# Reviewing edits to a minibinder for a Clostridium septicum sigma factor

The target was a Sigma-70 family RNA polymerase sigma factor from Clostridium septicum, possibly a single domain of it: MEVYTLDIMKEIIRWQSGNYDAFNKIYTRYYERIYWLCFNILKEEDDAMDATQETFIEALKRINKLKNVKAFYSWIRKIAVCICNKIIIKNKKNLIINDEDLKLYKDSEDQRPEVVFLKNENRDLMLSSINRLKAKKRDVIFLYYYKDLDIQTISEVLNCPVGTVKSRLNSARNDLKNYYKAI

The starting design was a 67-residue minibinder: MKEFFRRLVRDPEALDAWLNAQIDANGGDLFRAIIELAERGDAESYRIARVLLKRYRELAEERRRRQ

Backbone model:
């Protein structure tokens, strides 16, 4: 295994020197690891495949920013996690916004308000408490506790300052505590 | 450059022929093209880059299985 690492380090250095053919060995060596990482996050094959390709495309663009070639896997893994969580936020944001907007303005809301309340199955689960958070707080709680991202990575994924991520986590924790007590 | 690859990905026979030549050359021109497409920043160029990279892997795997 350490002999593997030395060979890959030589190819990463060649790659950083402009020998793009060196990328081929790295792509072959790490493709499946990145794919399964993305699949474990996204749970959807098409999304995982797209995220995997985006990860390697970003790695091609950014390899010269990698200062320590021994950190290559942790570096590319961070890229993959970031891409996966942007996809989750985009899909979840679109679905949640469309669902809630449609429920508020849909014919069924105007016609049957009690159907909207009764079909909200999340009220009986901790997930329903998370879903009641404002989107910005919910995203931070989800990324931190369910996706196990650190504060710096969440800051990058959400495109907001680290201090804002910390304050949203604190606010979200307090909101969840209050919601959970009220249940 | 973008126009060439846009036409290439629309022509499956030409795409595979070009990509098989890239496999023979260990992908150097392909990977450079992917960087240039991705740096353009538009969704179509990024989609083309993903199609190129995905198909390259598929063809490389097929060739390994035939050996």
């Amino acid at each position: 295994m350490e002999v593997y690492t030395l060979d890959i380090m030589k190819e990463i250095i060649r790659w950083q020197s402009g020998n793009y053919d060196a990328f081929n060995k790295i792509y072959t060596r790490y493709y499946e690891r990145i794919y399964w990482l993305c699949f474990n996050i996204l749970k959807e094959e098409d999304d995982a495949m797209d995220a995997t390709q985006e990860t390697f495309i970003e790695a091609l663009k950014r390899i010269n920013k990698l200062k320590n070639v021994k950190a290559f896997y942790s570096w590319i893994r961070k890229i993959a996690v970031c891409i996966c969580n942007k996809i989750i936020i985009k899909n979840k944001k679109n679905l949640i916004i469309n669902d809630e907007d449609l429920k508020l303005y849909k014919d069924s809301e105007d016609q049957r308000p009690e159907v909207v309340f009764l079909k909200n199955e999340n009220r009986d689960l901790m997930l329903s408490s998370i879903n009641r958070l404002k989107a910005k707080k919910r995203d931070v709680i989800f990324l931190y506790y369910y996706k196990d991202l650190d504060i710096q990575t969440i800051s990058e994924v959400l495109n907001c300052p680290v201090g804002t991520v910390k304050s949203r986590l604190n606010s979200a924790r307090n909101d969840l505590k209050n919601y959970y007590k009220a249940i | 450059m973008k126009e060439f690859f846009r036409r290439l990905v629309r022509d499956p026979e030409a795409l595979d022929a070009w990509l098989n030549a890239q496999i023979d050359a260990n992908g150097g021109d392909l990977f450079r093209a992917i960087i240039e497409l991705a740096e353009r920043g538009d969704a179509e160029s990024y989609r083309i880059a993903r199609v190129l990279l995905k198909r390259y892997r598929e063809l490389a795997e097929e060739r390994r299985r035939r050996q």

The site lay on the target's helices, where Tyr20, Phe23, Tyr27, Tyr31, Ile57 and Leu60 offered aromatic and aliphatic surface beside the charged Asp50, Glu54 and Lys61. The binder faced it with helices 3 and 4. Every structure and binding outcome here was computed, and none was measured. Each round edited the baseline, the leading design at the time, and was compared with it.

## Round 1: proline in place of Gly27

The Pro27 variant showed a predicted loss in affinity. The binder's loop glycine had no steady contact, whereas proline touched the target's Asp21. Its rigid ring may have strained the loop, and it was not kept.

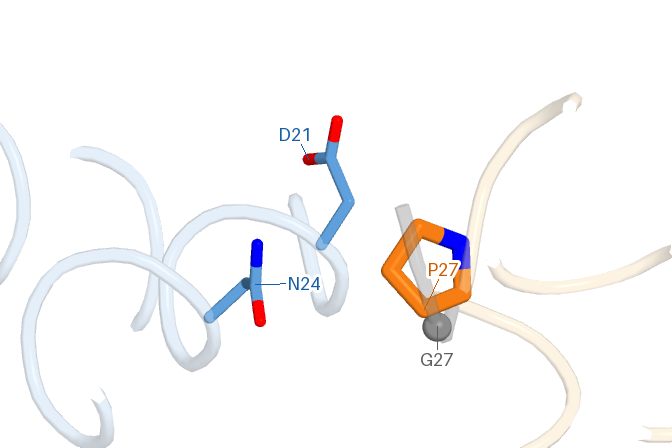
Proline in place of Gly27 near the target's Asp21 and Asn24, with the old side chain gray, the new one orange and target residues blue. These views use one predicted model apiece and draw its polar contacts as dashes; the description keeps to bonds found in a majority of the models.

## Round 2: methionine in place of Arg32, valine in place of Ile34, aspartate in place of Tyr56

This complex was predicted to bind far less tightly than the baseline, and could not be modelled reliably. The binder's Arg32 had rested on the target's Tyr20, Ile34 had covered Ile57 and Leu60, and Tyr56 had hydrogen-bonded to Asn24. No single edit could be blamed.

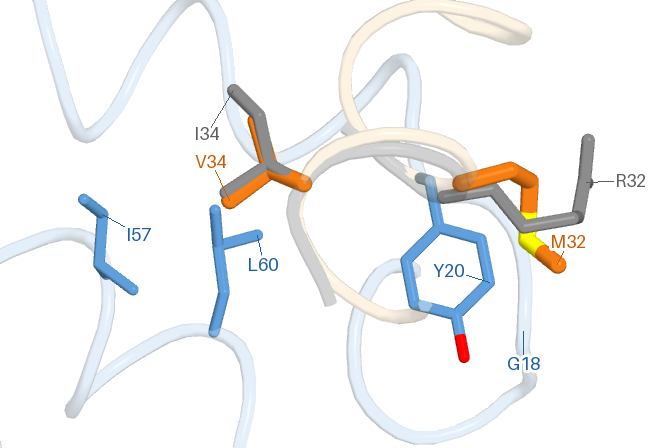
Met32 and Val34 laid onto the earlier pose, near the target's Tyr20, Ile57 and Leu60.

## Round 3: glutamine in place of Phe31, phenylalanine in place of Leu53, isoleucine in place of Arg57

These edits rendered the binder far less potent in the prediction, leaving its placement uncertain. Phe31 had nestled among the target's Tyr20, Phe23, Asn24 and Leu60, while Leu53 and Arg57 both met the target's Tyr27. Polar glutamine plausibly suited that largely oily patch poorly, though it was not tested alone.

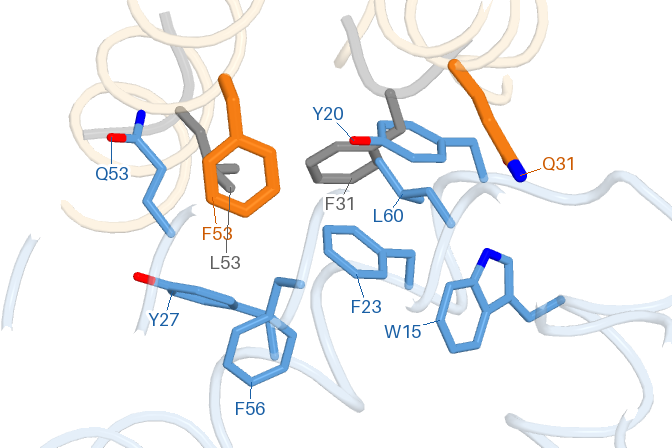
Gln31 and Phe53 among the target's Tyr20, Phe23, Tyr27 and Leu60.

## Round 4: glycine in place of Ala38

The Gly38 variant showed a large computed loss in affinity. Alanine had leaned on the target's Lys61, and glycine made a backbone hydrogen bond to it instead. Losing the methyl group probably cost both packing and stability in helix 3.

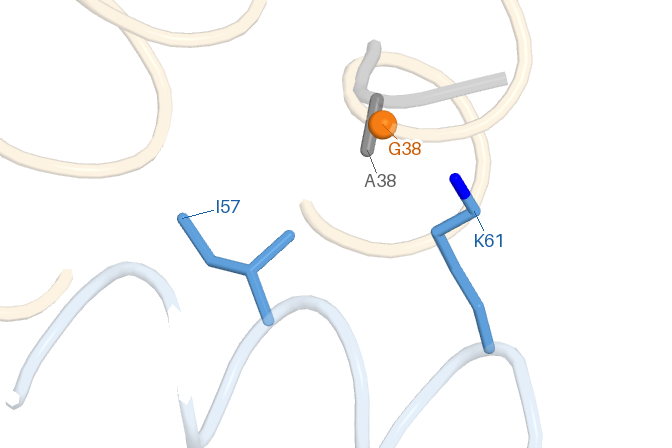
Glycine in place of Ala38, beside the target's Ile57 and Lys61.

## Round 5: methionine in place of Ile35

The Met35 complex was predicted to bind more tightly and became the baseline. Both side chains touched the target's Tyr20 and Leu60, but the binder's Arg50 now also lay against Glu54, and its Leu53 reached Ile57. Flexible, unbranched methionine may have let the helices settle more comfortably.

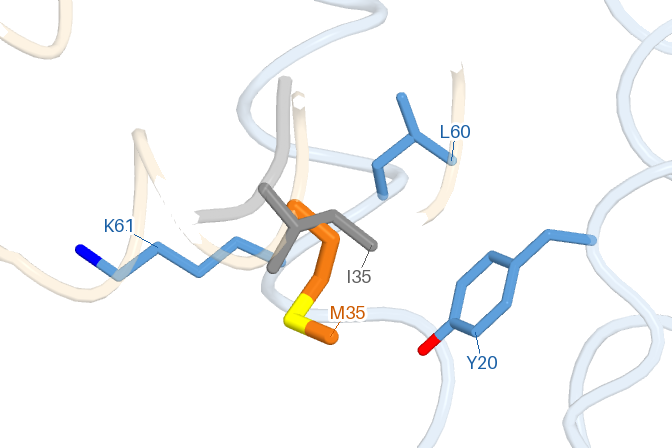
Methionine in place of Ile35, near the target's Tyr20, Leu60 and Lys61.

## Round 6: arginine in place of Leu53

Arg53 made the binder far less potent by prediction, with no dependable model of the complex. Leucine had sat against the target's Tyr27, Gln53 and Ile57. A long, charged side chain was probably hard to bury in that mostly nonpolar space.

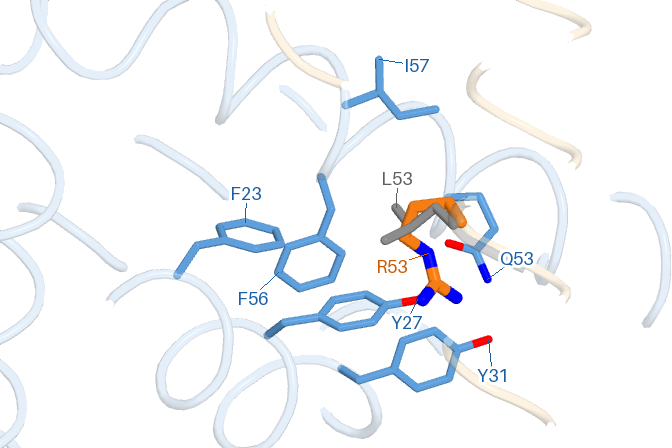
Arg53 laid onto the earlier pose, near the target's Tyr27, Gln53 and Ile57.

## Round 7: leucine in place of Ala49, isoleucine in place of Arg50, asparagine in place of Arg64

This variant showed a large predicted loss in affinity, and its binding mode was unresolved. The binder's Ala49 had grazed the target's Ile57, Arg50 had formed a salt bridge with Glu54, and Arg64 had no steady partner. Removing the bridge or crowding Ile57 could each have contributed.

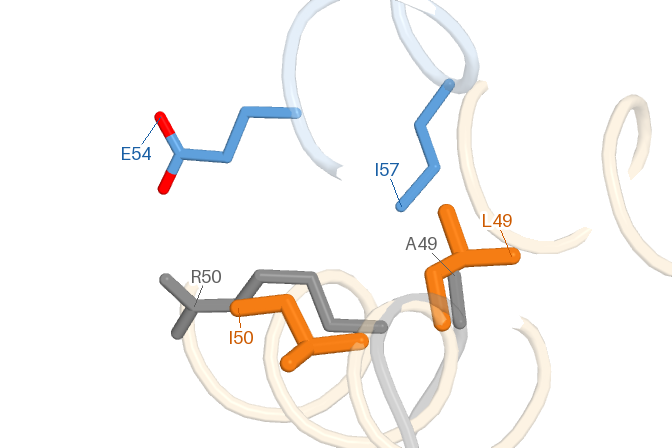
Leu49 and Ile50 laid onto the earlier pose, near the target's Glu54 and Ile57.

## Round 8: alanine in place of Met35, methionine in place of Tyr46, arginine in place of Lys54

This complex was computed to bind more tightly, and all three edits entered the baseline. Ala35 still touched the target's Tyr20 and Leu60. Met46 gave up tyrosine's hydrogen bond to Glu58 and only brushed Glu54 and Ile57.

Where the binder's Lys54 had skimmed the target, Arg54 formed a salt bridge with Asp50 and lay along Gln53, sharing a backbone hydrogen bond with it. Arginine's reach and broad charged tip suited this acidic edge, but the credit belonged to the three edits together.

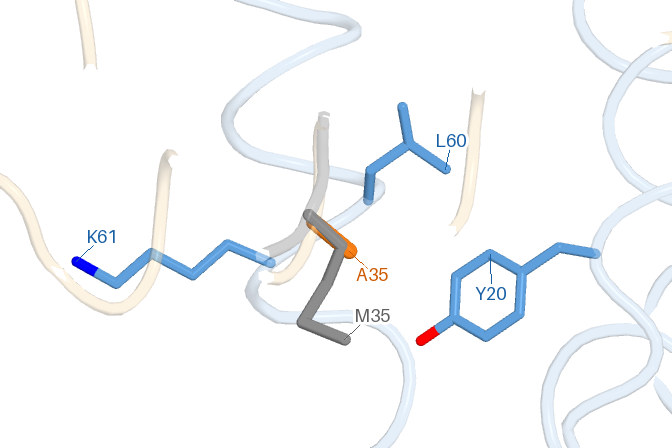
Alanine in place of Met35, near the target's Tyr20, Leu60 and Lys61.

## Round 9: valine in place of Phe31

Val31 left the binder far less potent in the model. It kept the target's Tyr20 and Phe23 but missed Asn24 and Leu60, and the binder's Ile34 and Ala35 also lost contacts. Hydrophobicity alone seemed insufficient without the ring's breadth.

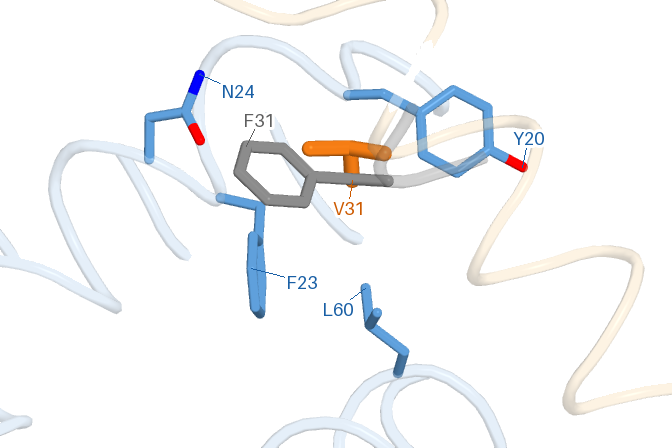
Valine in place of Phe31, among the target's Tyr20, Phe23, Asn24 and Leu60.

## Round 10: tyrosine in place of Ala35, tyrosine in place of Met46, lysine in place of Arg54

This variant showed a predicted drop in affinity. Tyr35 met the target's Trp15, Leu60 and Lys61 but not Tyr20, and Tyr46 hydrogen-bonded to Glu58 and Lys61. However, the binder's salt bridges from positions 50 and 54 both disappeared, and Phe31 left Tyr20. The bulky ring at 35 may have shifted the binder.

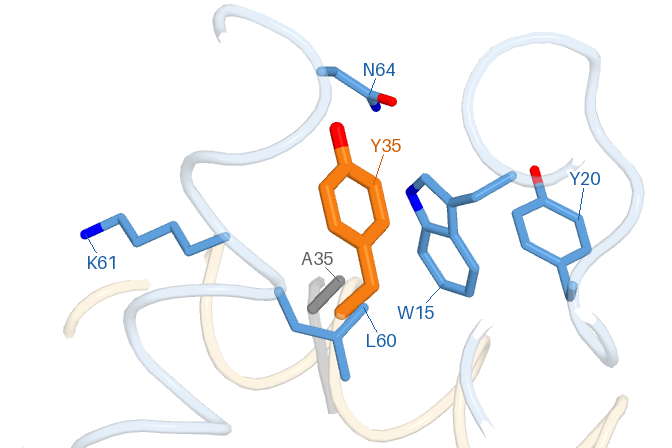
Tyrosine in place of Ala35, near the target's Trp15, Tyr20, Leu60 and Lys61.

## Round 11: arginine in place of Glu39

The Arg39 complex was predicted to bind about as tightly as the baseline, which was retained. Both residues only grazed the target's Lys61, so charge here seemed to matter little. A new hydrogen bond from the binder's Arg57 to the target's Tyr31 brought no evident benefit.

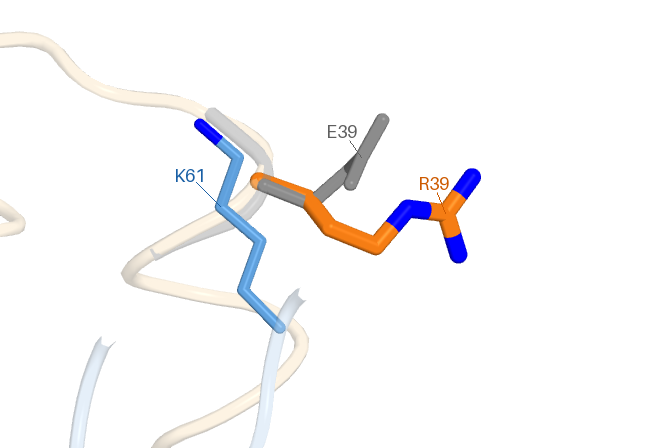
Arginine in place of Glu39, beside the target's Lys61.

## Round 12: proline in place of Glu39

Pro39 rendered the binder far less potent, as computed. It touched the target's Lys61 more firmly than glutamate had, but the binder's Arg54 lost its hydrogen bond with Gln53. Proline lacks a backbone amide hydrogen and probably distorted helix 3.

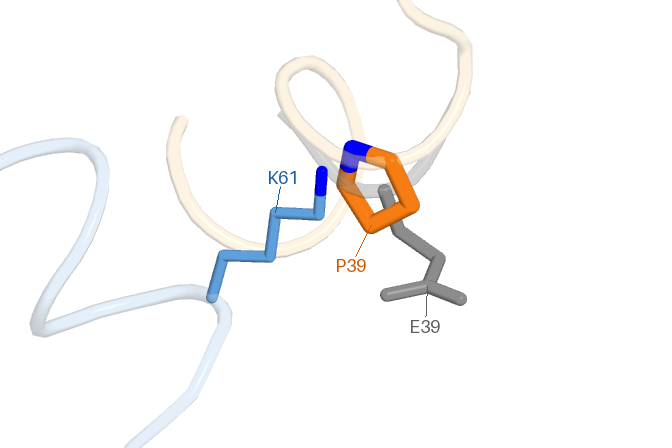
Proline in place of Glu39, beside the target's Lys61.

## Round 13: glycine in place of Glu39

The Gly39 variant showed essentially no change in predicted affinity and was not adopted. Contact with the target's Lys61 remained marginal. The side chain appeared dispensable, consistent with proline's effect arising in the backbone.

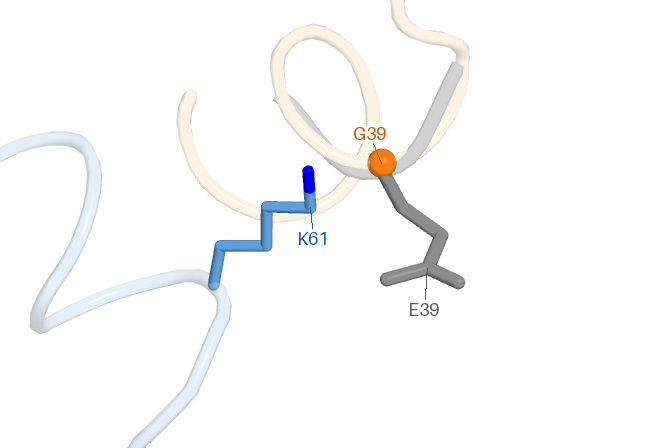
Glycine in place of Glu39, beside the target's Lys61.

## Round 14: isoleucine in place of Ala35

The Ile35 complex was predicted to bind far less tightly. Isoleucine touched the target's Tyr20 and Leu60 as alanine had, but the binder's Leu53 lost Ile57 and its Arg54 lost the Gln53 hydrogen bond. Since methionine had also outperformed isoleucine, branching near the backbone seemed a likelier problem than size alone.

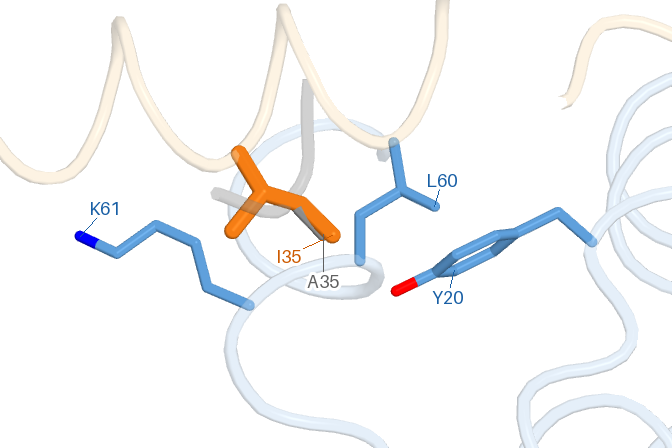
Isoleucine in place of Ala35, near the target's Tyr20, Leu60 and Lys61.

## Round 15: glutamate in place of Ile34, valine in place of Ala35, lysine in place of Arg54

These edits made the binder far less potent in the prediction, and no trustworthy arrangement emerged. They put a charge where Ile34 had covered the target's Ile57 and Leu60, introduced branching at 35, and removed the arginine paired with the target's Asp50. Any of these could have hurt.

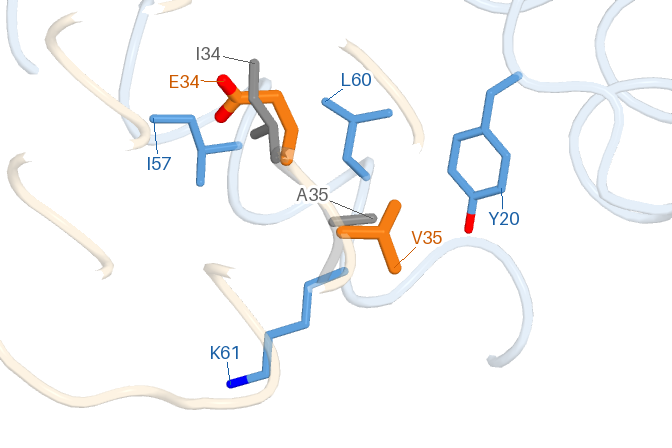
Glu34 and Val35 laid onto the earlier pose, near the target's Tyr20, Ile57, Leu60 and Lys61.

## Round 16: phenylalanine in place of Arg50

The Phe50 variant showed a computed loss in affinity. The ring lay against the target's Asp50, Gln53 and Ile57, but the salt bridge to Glu54 was gone, as was the binder's Arg54 hydrogen bond. Nonpolar contact apparently could not replace charge pairing here.

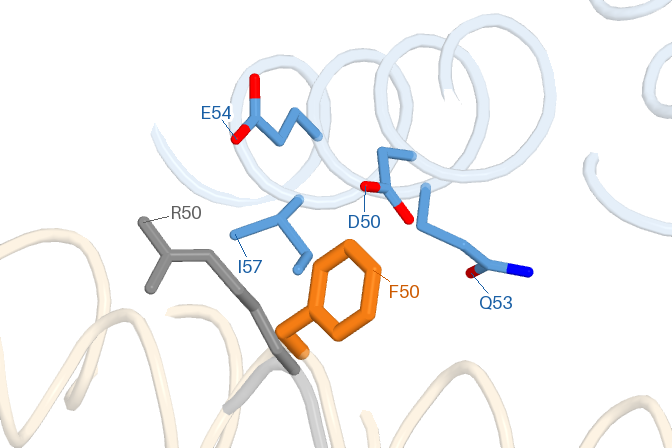
Phenylalanine in place of Arg50, near the target's Asp50, Gln53, Glu54 and Ile57.

## Round 17: valine in place of Gly27, lysine in place of Arg54, glycine in place of Arg57

This complex was predicted to bind far less tightly. Val27 reached the target's Asp21, but Lys54 made no bridge to Asp50. The binder's Arg57 had stretched across the target's Tyr27 and Tyr31, whereas glycine scarcely met Tyr27. Both losses along helix 4 probably mattered, though neither was isolated.

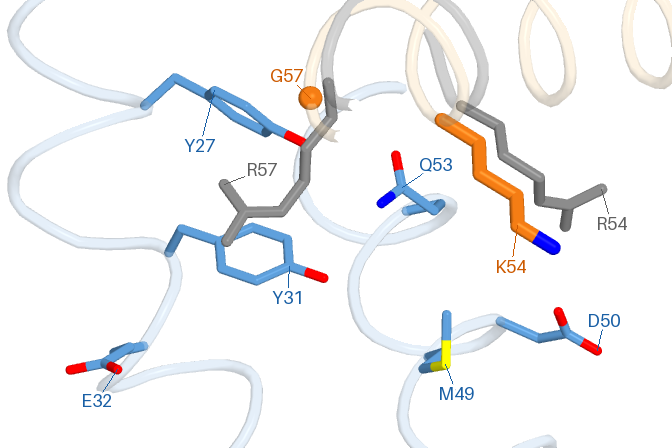
Lys54 and Gly57 near the target's Tyr27, Tyr31, Asp50 and Gln53.

## Round 18: glycine in place of Asn26, glycine in place of Ala38, histidine in place of Arg57

These edits left the binder less potent in the model. Gly26 and Gly38 loosened contact with the target's Asp21 and Lys61, respectively. His57 still met the target's Tyr27 and Tyr31 and added a hydrogen bond to Tyr27. The contacts did not explain why the loss was milder than with Gly38 alone on the starting design.

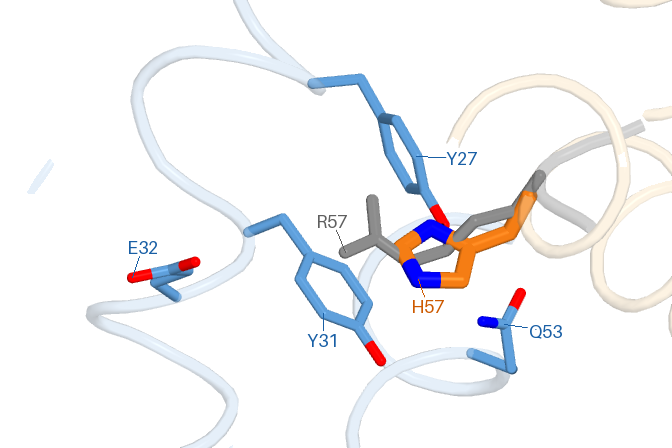
Histidine in place of Arg57, near the target's Tyr27, Tyr31, Glu32 and Gln53.

## The final design

The best design came from round 8 and differed from the start by Ala35, Met46 and Arg54. It was predicted to bind far more tightly than the starting design, with a confidently modelled interface.

Its sequence was: MKEFFRRLVRDPEALDAWLNAQIDANGGDLFRAIAELAERGDAESMRIARVLLRRYRELAEERRRRQ

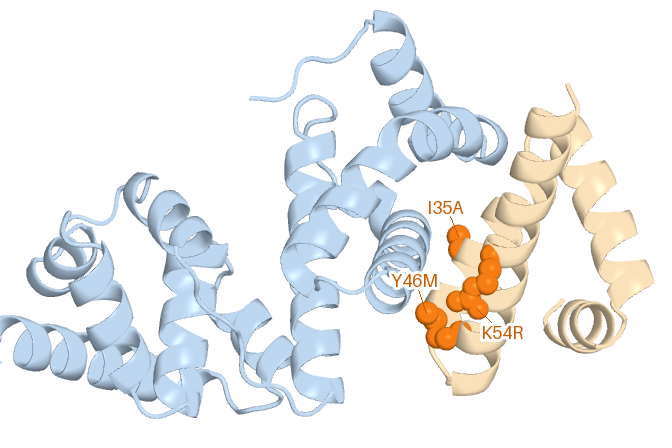
The whole final complex, with the target pale blue, the binder pale orange and side chains that differ from the start as orange spheres.

## What this target wanted from a binder

The predictions favored a fitted hydrophobic center: the binder's Phe31 against the target's Tyr20, Phe23 and Leu60, and its Leu53 against Tyr27 and Ile57. Beside them, position 35 did best with unbranched alanine or methionine, and Ala38 sat against the target's Lys61.

At the acidic edge, they favored arginine at binder position 50, paired with the target's Glu54. Every variant with arginine at 54, which reached Asp50 in the final design, was built on round 8, and reverting it to lysine accompanied predicted losses, though never as a lone edit. The binder's Arg32, Ile34, Tyr56 and Arg57 completed the interface but were likewise changed only in combination.

The predictions disfavored shrinking Phe31, a charged arginine at 53, isoleucine at 35, an aromatic ring in place of Arg50, glycine at 38, and proline at 27 or 39. Position 39 otherwise tolerated both charge reversal and loss of its side chain.